The target is the manganese transport regulator from Bacillota.

Target sequence: MSGLTQSMENYLRCIHELSYANKGVRLTDLAEKMMVKKASANNAVMKLSRLGYCVQVKYGQIFLTDSGIEAVKAATGKHLIILKFLKDVLFVDEMTAEIETAKIEHHLSTSTVYAMHQLHSKLKNKPN

Starting binder sequence: DDEFDKEVSERFESKLRRFFLEFVKKGDPSDKEIAIATLRNMLKDEDDPSFSEFLIELLREIKA

The predicted pose of the binder on its target:
Amino acid sequence: MSGLTQSMENYLRCIHELSYANKGVRLTDLAEKMMVKKASANNAVMKLSRLGYCVQVKYGQIFLTDSGIEAVKAATGKHLIILKFLKDVLFVDEMTAEIETAKIEHHLSTSTVYAMHQLHSKLKNKPN
Amino acid sequence: DDEFDKEVSERFESKLRRFFLEFVKKGDPSDKEIAIATLRNMLKDEDDPSFSEFLIELLREIKA
């Protein structure tokens, strides 16, 4: 199963950000934060639940599973690696780098992102 | 959406191409080998046909 779409990863990150101290996330709060209609947020949550990334319990609270937490960590790591590569290696300005990272991260394989990370590290550690 | 994503991808690819060509041009033989290894690693599990084609062409240019 390949990576999630940009939209699905954004929903997972948002659920993670709204989660505090083992409290569930309400669908209405998620929809508000994502600036989408409740129906759209519900559809996203249902898809993420079918994939095993979250569960929705009584009264609409949404919890990330362990797999969901790992997916958030992976997506966050991918995002940061691409962002740093654009800024530090390709010398893209911060604002443009943020926009481009958000759009391309879902199209780049794990291998590509890892290669970007390794090159960044090699260039940073190069003598002189 | 697909048209917009292609524009963003092409801008990224252009920046990446410029970087690698300059990196190899300015560098010593070990920098060329780093570039080749990096591009091969990017290709390894890449399943986007447009990006894969871009990487293959860039790799050919660098090795020429």
């Amino acid at each position: 199963m390949s990576g999630l779409t940009q939209s699905m990863e954004n929903y997972l990150r948002c659920i993670h950000e709204l989660s505090y101290a083992n409290k569930g996330v309400r669908l209405t709060d998620l929809a508000e934060k994502m600036m989408v209609k409740k129906a759209s947020a519900n559809n996203a949550v249902m898809k993420l639940s079918r994939l095993g990334y979250c569960v929705q319990v009584k009264y609409g609270q949404i919890f990330l599973t362990d797999s969901g937490i790992e997916a958030v960590k992976a997506a966050t790591g991918k995002h940061l690696i691409i962002l740093k590569f654009l800024k530090d290696v390709l010398f893209v300005d911060e604002m443009t780098a943020e926009i481009e990272t958000a759009k391309i991260e879902h199209h780049l394989s794990t291998s590509t992102v890892y290669a970007m990370h390794q090159l960044h590290s090699k260039l940073k550690n190069k003598p002189n | 959406d697909d048209e917009f994503d292609k524009e963003v991808s092409e801008r990224f690819e252009s920046k990446l191409r410029r970087f690698f060509l300059e990196f190899v041009k300015k560098g010593d033989p070990s920098d060329k080998e780093i570039a080749i290894a990096t591009l091969r690693n990017m290709l390894k599990d890449e399943d986007d046909p447009s990006f894969s084609e871009f990487l293959i062409e860039l790799l050919r240019e660098i090795k020429a």

All structures and effects on binding described here came from a structure prediction model, and none was measured in a laboratory.

The first round made the changes F4L/L16A/D48M, and the modelled interface deteriorated sharply. In the binder's first helix, Phe4 had rested against the target's Lys103 and Leu16 against its Phe85 and Leu90, while Asp48, in a loop, had no steady partner. The variant could not be placed reliably. Alanine may have left a hydrophobic gap, but no single change could be blamed.

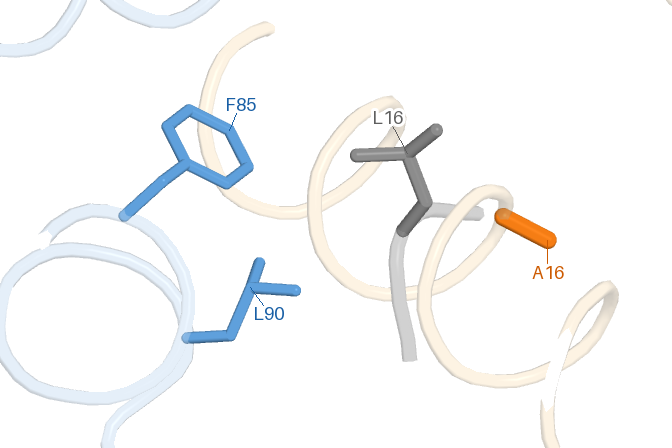
L16A near the target's Phe85 and Leu90, with the variant laid onto the earlier pose, the old side chain gray, the new one orange and target residues blue. Only one of the repeated predictions is pictured each time, with dashes for its possible hydrogen bonds; the text counts only contacts that most of the models share.

With V8L/F19M, the design was far less likely to bind, by the model. Val8 had touched the target's Lys103, and Phe19, further along the first helix, had met its Val89, Leu90, Leu119 and Leu123. No dependable pose emerged. Flexible methionine may have filled that hydrophobic patch less well than a ring, though the bulkier Leu8 could also have interfered.

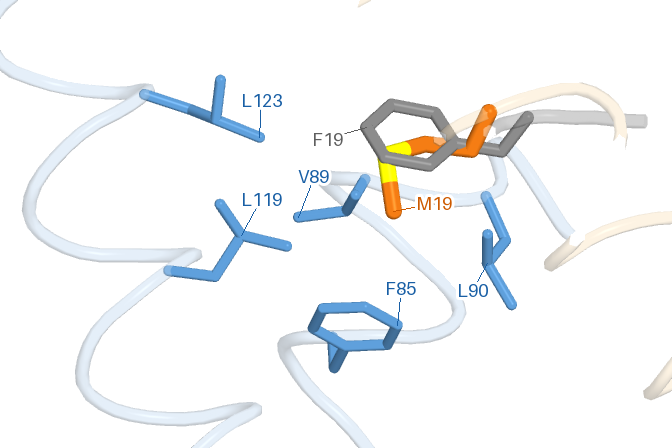
F19M with the target's Phe85, Val89, Leu90, Leu119 and Leu123.

F51D came next and was far inferior by the score. Phe51, in the binder's third helix, had covered the target's Leu108 and Thr112, and without it the model found no convincing arrangement. Aspartate probably both removed nonpolar surface and placed a charge where burial is costly.

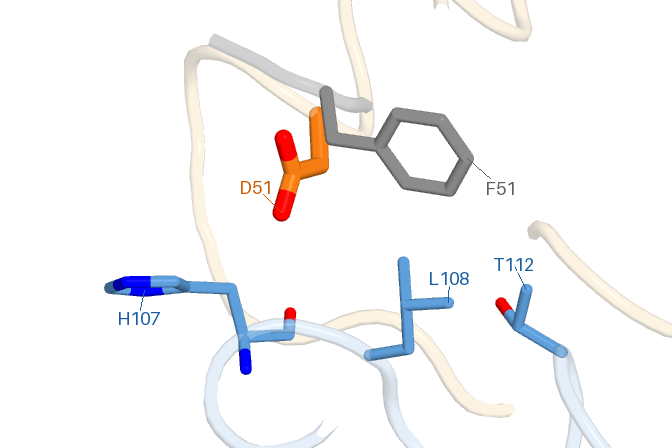
F51D, laid onto the earlier pose, near the target's His107, Leu108 and Thr112.

E3D left the modelled interface essentially unchanged. Neither acid, near the start of the first helix, made steady contact with the target. The starting design remained the running best.

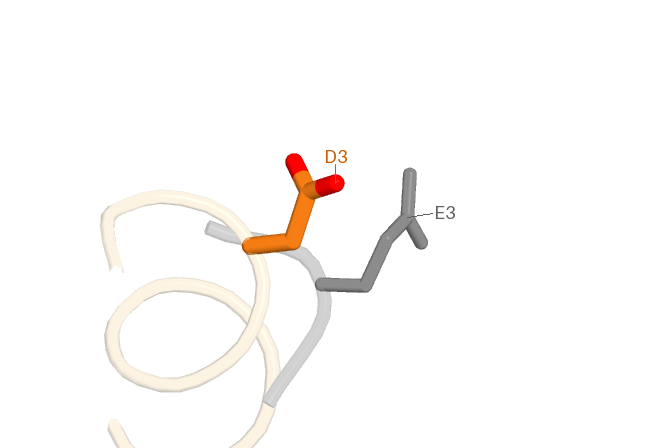
E3D, with no target residue close enough to be drawn.

The fifth round introduced K15R/E46K, and the modelled interface improved. In the first helix, Arg15 kept lysine's contact with the target's Val92 and its salt bridge to Glu100. In the loop, Lys46 gave up glutamate's hydrogen bonds to the target's Ser109 and Thr112. Meanwhile the binder's Met42, Asp45 and Asp47 gained contacts with Ala115, Ser111 and Ser109, respectively. The loop may have settled more favorably, but the credit could not be divided. Both changes entered the running best.

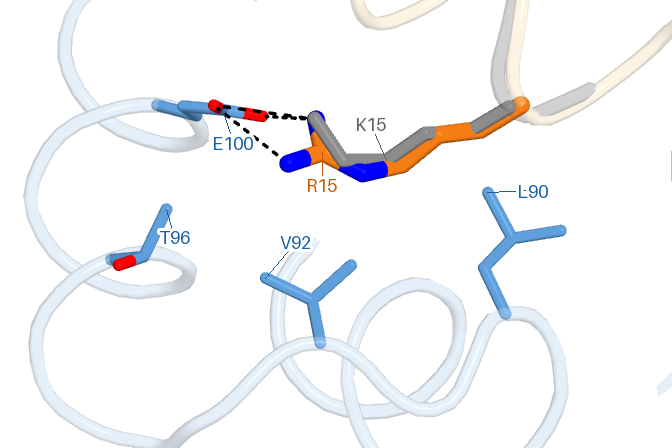
K15R with the target's Leu90, Val92, Thr96 and Glu100.

S9M made the design more likely to bind, by the model. Ser9, in the first helix, had lacked a steady partner, whereas methionine reached the target's Ile104 and His107. The binder's Val8 also gained Ile104, although Met42 lost Ala115. The longer, nonpolar side chain apparently covered surface that serine could not reach, and it was carried forward.

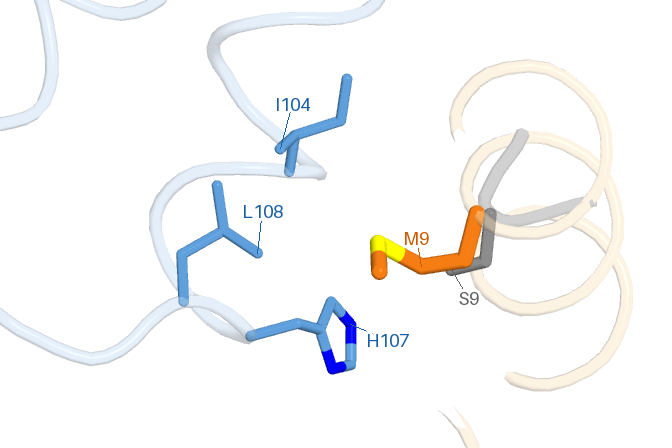
S9M with the target's Ile104, His107 and Leu108.

The pair T38I/F51M proved inferior to the running best by the score. In the second helix, Ile38 kept threonine's contacts with the target's Ala115 and Leu119 and added Gln118, to which the binder's Asn41 now formed a hydrogen bond. Met51 held the target's Leu108 but lost Thr112. The binder's Leu16 also lost Leu90, and Asp47 its hydrogen bonds to Ser109. The losses seemingly outweighed the gains, though neither change was tested alone.

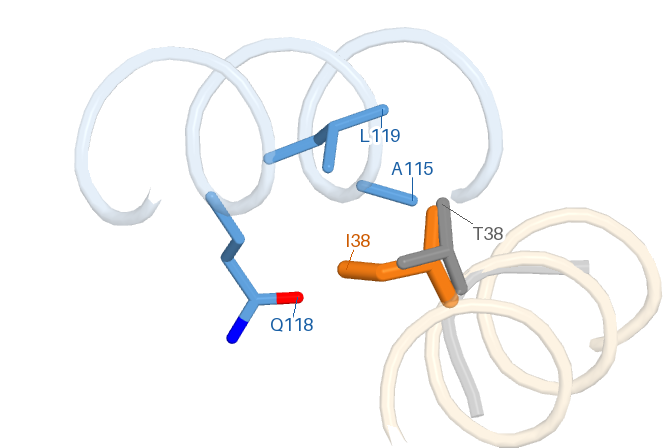
T38I with the target's Ala115, Gln118 and Leu119.

After K46V, the design was about as likely to bind, by the model. Lysine had only grazed the target's Ser109, and valine merely brushed Ser109 and Thr112, suggesting a peripheral loop position. The binder's Asp47 lost its hold on Ser109 without evident cost. Lys46 stayed.

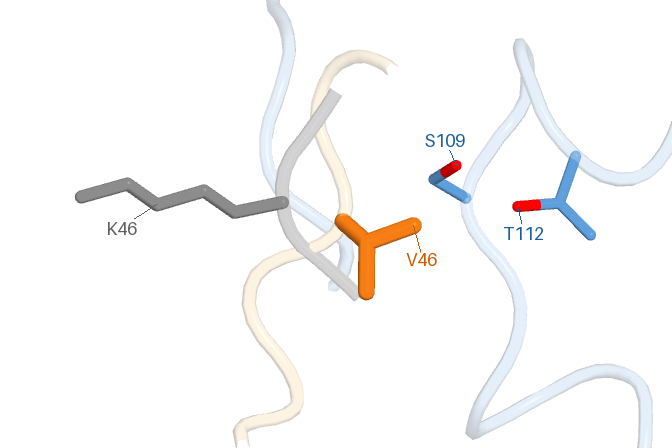
K46V near the target's Ser109 and Thr112, with the old binder laid onto the new pose.

Round nine combined F4E/F19T/M42T, and the modelled interface deteriorated greatly. Glu4 added a salt bridge to the target's Lys103, but Thr19 retained only Leu90 of the patch that phenylalanine had covered. In the second helix, Thr42 touched the target's Ala115 and lacked methionine's contact and backbone hydrogen bond with Thr112. Lost hydrophobic coverage was a plausible cause, consistent with the earlier replacement of Phe19, although that too had come with another change.

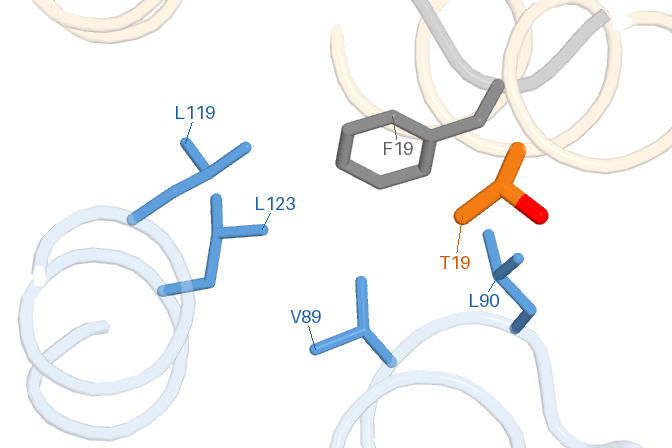
F19T with the target's Val89, Leu90, Leu119 and Leu123.

R40E was on a par with the running best by the score and was not kept. This second-helix position had no steady target contact before or after, which probably explained why reversing its charge mattered so little.

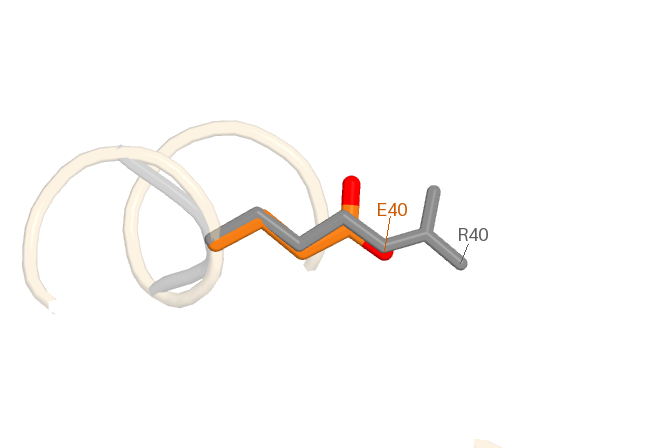
R40E, with no target residue near enough to show.

With D47E, the modelled interface held level. Like aspartate, glutamate in this loop lay against the target's Ser109 and formed hydrogen bonds with its backbone and side chain and with Thr112. Either carboxylate seemed able to serve, and Asp47 was retained.

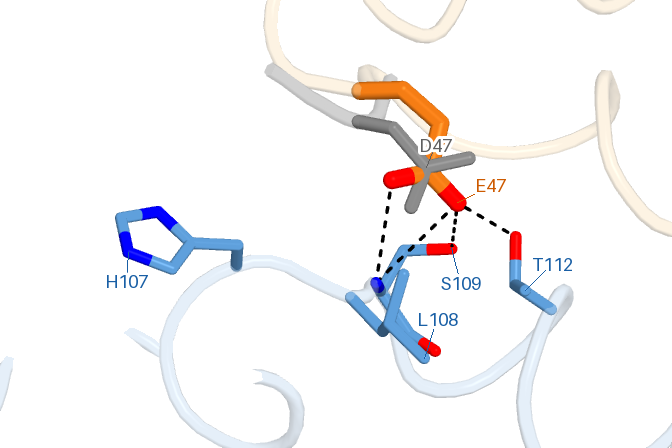
D47E with the target's His107, Leu108, Ser109 and Thr112.

R15Y/F51H left the design much less likely to bind, by the model. Tyr15 lay against the target's Leu90 and Val92 but could not preserve the salt bridge to Glu100. His51 only skimmed the target's Leu108 and lost Thr112. Both the missing charge pair and the smaller, more polar ring could have contributed.

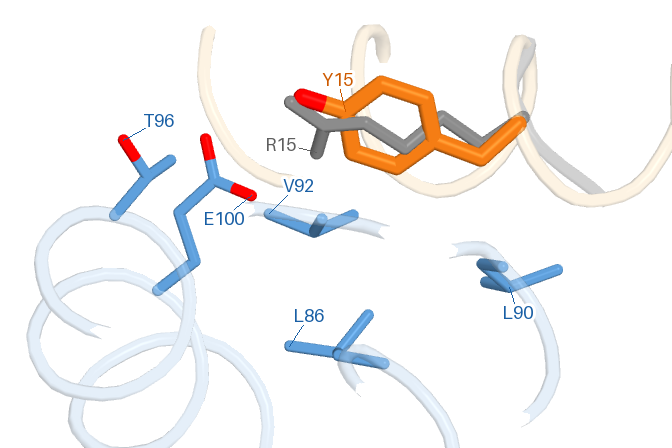
R15Y with the target's Leu86, Leu90, Val92, Thr96 and Glu100.

D48E was neither superior nor inferior by the score. Both acids made only glancing contact from the loop to the target's His107. Small shifts elsewhere, such as the binder's Met9 trading His107 for Leu108, had no clear net effect, and the running best stood.

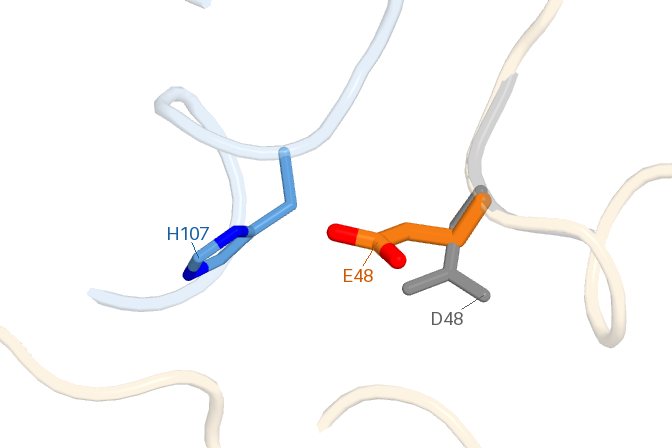
D48E near the target's His107, with the old binder laid onto the new pose.

F4L, now made alone, left the modelled interface much as it was and was not adopted. Leucine rested against the target's Lys103 as phenylalanine had, so a ring seemed unnecessary there. This pointed to L16A or D48M as the likelier trouble in the first round, although the surrounding sequence had since changed.

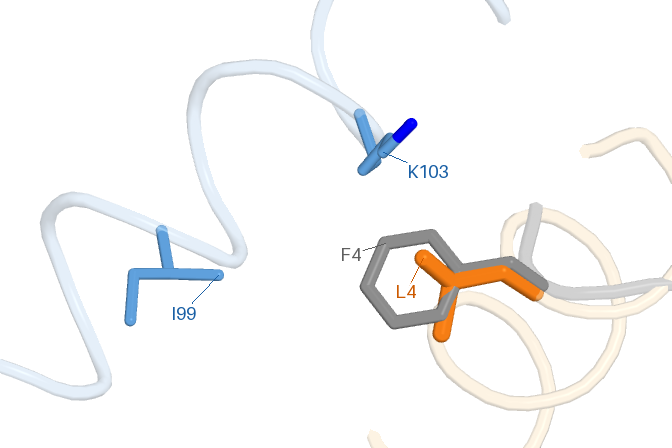
F4L with the target's Ile99 and Lys103.

The changes F12L/I34E/D48N gave a design superior by the score. In the first helix, Leu12 kept the target's Ile104 and Leu108 but gave up phenylalanine's contacts with Leu86, Leu90 and Met116. In the second, Ile34 had scarcely reached the target's Leu119 and Lys122, whereas Glu34 lay along Lys122 and formed a salt bridge with it. Asn48 had no steady partner. Elsewhere, the binder's Asp5 gained a hydrogen bond to His107, Met42 regained Ala115, and Phe19 lost Leu123. The new charge pair may have helped, but its effect was not isolated. All three changes joined the running best.

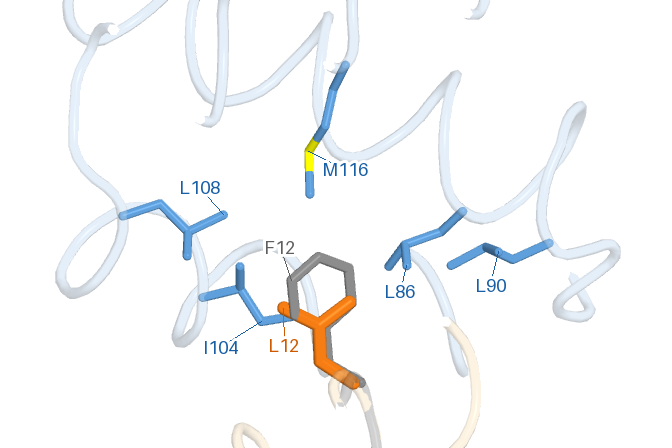
F12L with the target's Leu86, Leu90, Ile104, Leu108 and Met116.

On making L16F, the modelled interface deteriorated. Phenylalanine kept leucine's contacts with the target's Phe85 and Leu90 and added Met116, yet the binder's Phe51 lost Thr112. The larger ring may have shifted the fit across the interface, so Leu16 stayed.

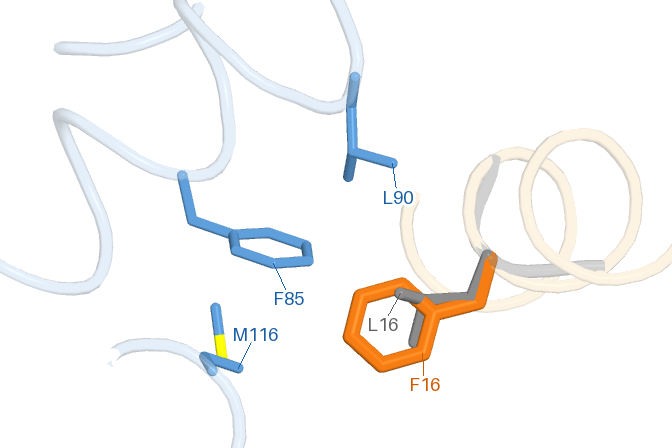
L16F with the target's Phe85, Leu90 and Met116, the old binder laid onto the new pose.

The best design overall came from round fifteen and carried S9M/F12L/K15R/I34E/E46K/D48N. It was far superior to the start by the score, and its interface was predicted with confidence.

Final binder sequence: DDEFDKEVMERLESRLRRFFLEFVKKGDPSDKEEAIATLRNMLKDKDNPSFSEFLIELLREIKA

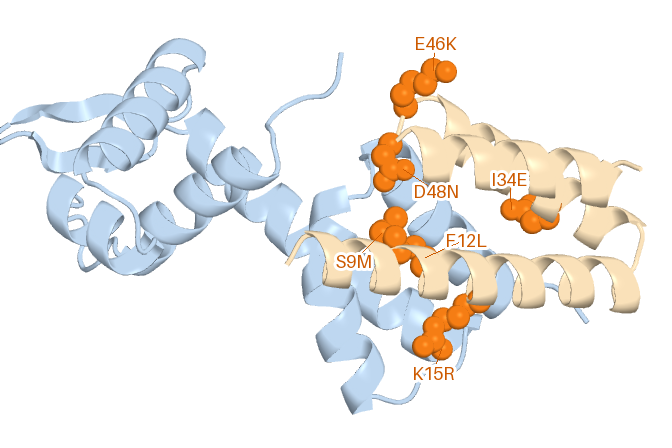
The final complex, with the target pale blue, the binder pale orange and the side chains that differ from the start as orange spheres.

For this target, the predictions favored a hydrophobic core supplied largely by the binder's first helix. Met9 and Leu12 covered the target's Ile104 and its neighbors, Leu16 met Phe85 and Leu90, and Phe19 met Val89, Leu90 and Leu119. The binder's Phe20, Phe23, Thr38 and Met42 extended this surface along the target helix from Thr112 to Leu123, and Phe51 covered Leu108 and Thr112.

Around that core, the favored design paired opposite charges: binder Arg11 and Arg15 with the target's Glu100, Asp5 with Lys103, Glu34 with Lys122 and Asp31 with Lys126. Acidic loop residues at binder positions 45 and 47 hydrogen-bonded to the target's Ser111, Ser109 and Thr112. Binder positions 3, 4, 40, 46, 47 and 48 each tolerated a single change.

The predictions argued against aspartate at binder position 51 and against enlarging Leu16 to phenylalanine. Less directly, because the changes came in groups, they discouraged other replacements of Phe51, any of those tried at Phe19, shrinking Leu16 and removing the positive charge at position 15.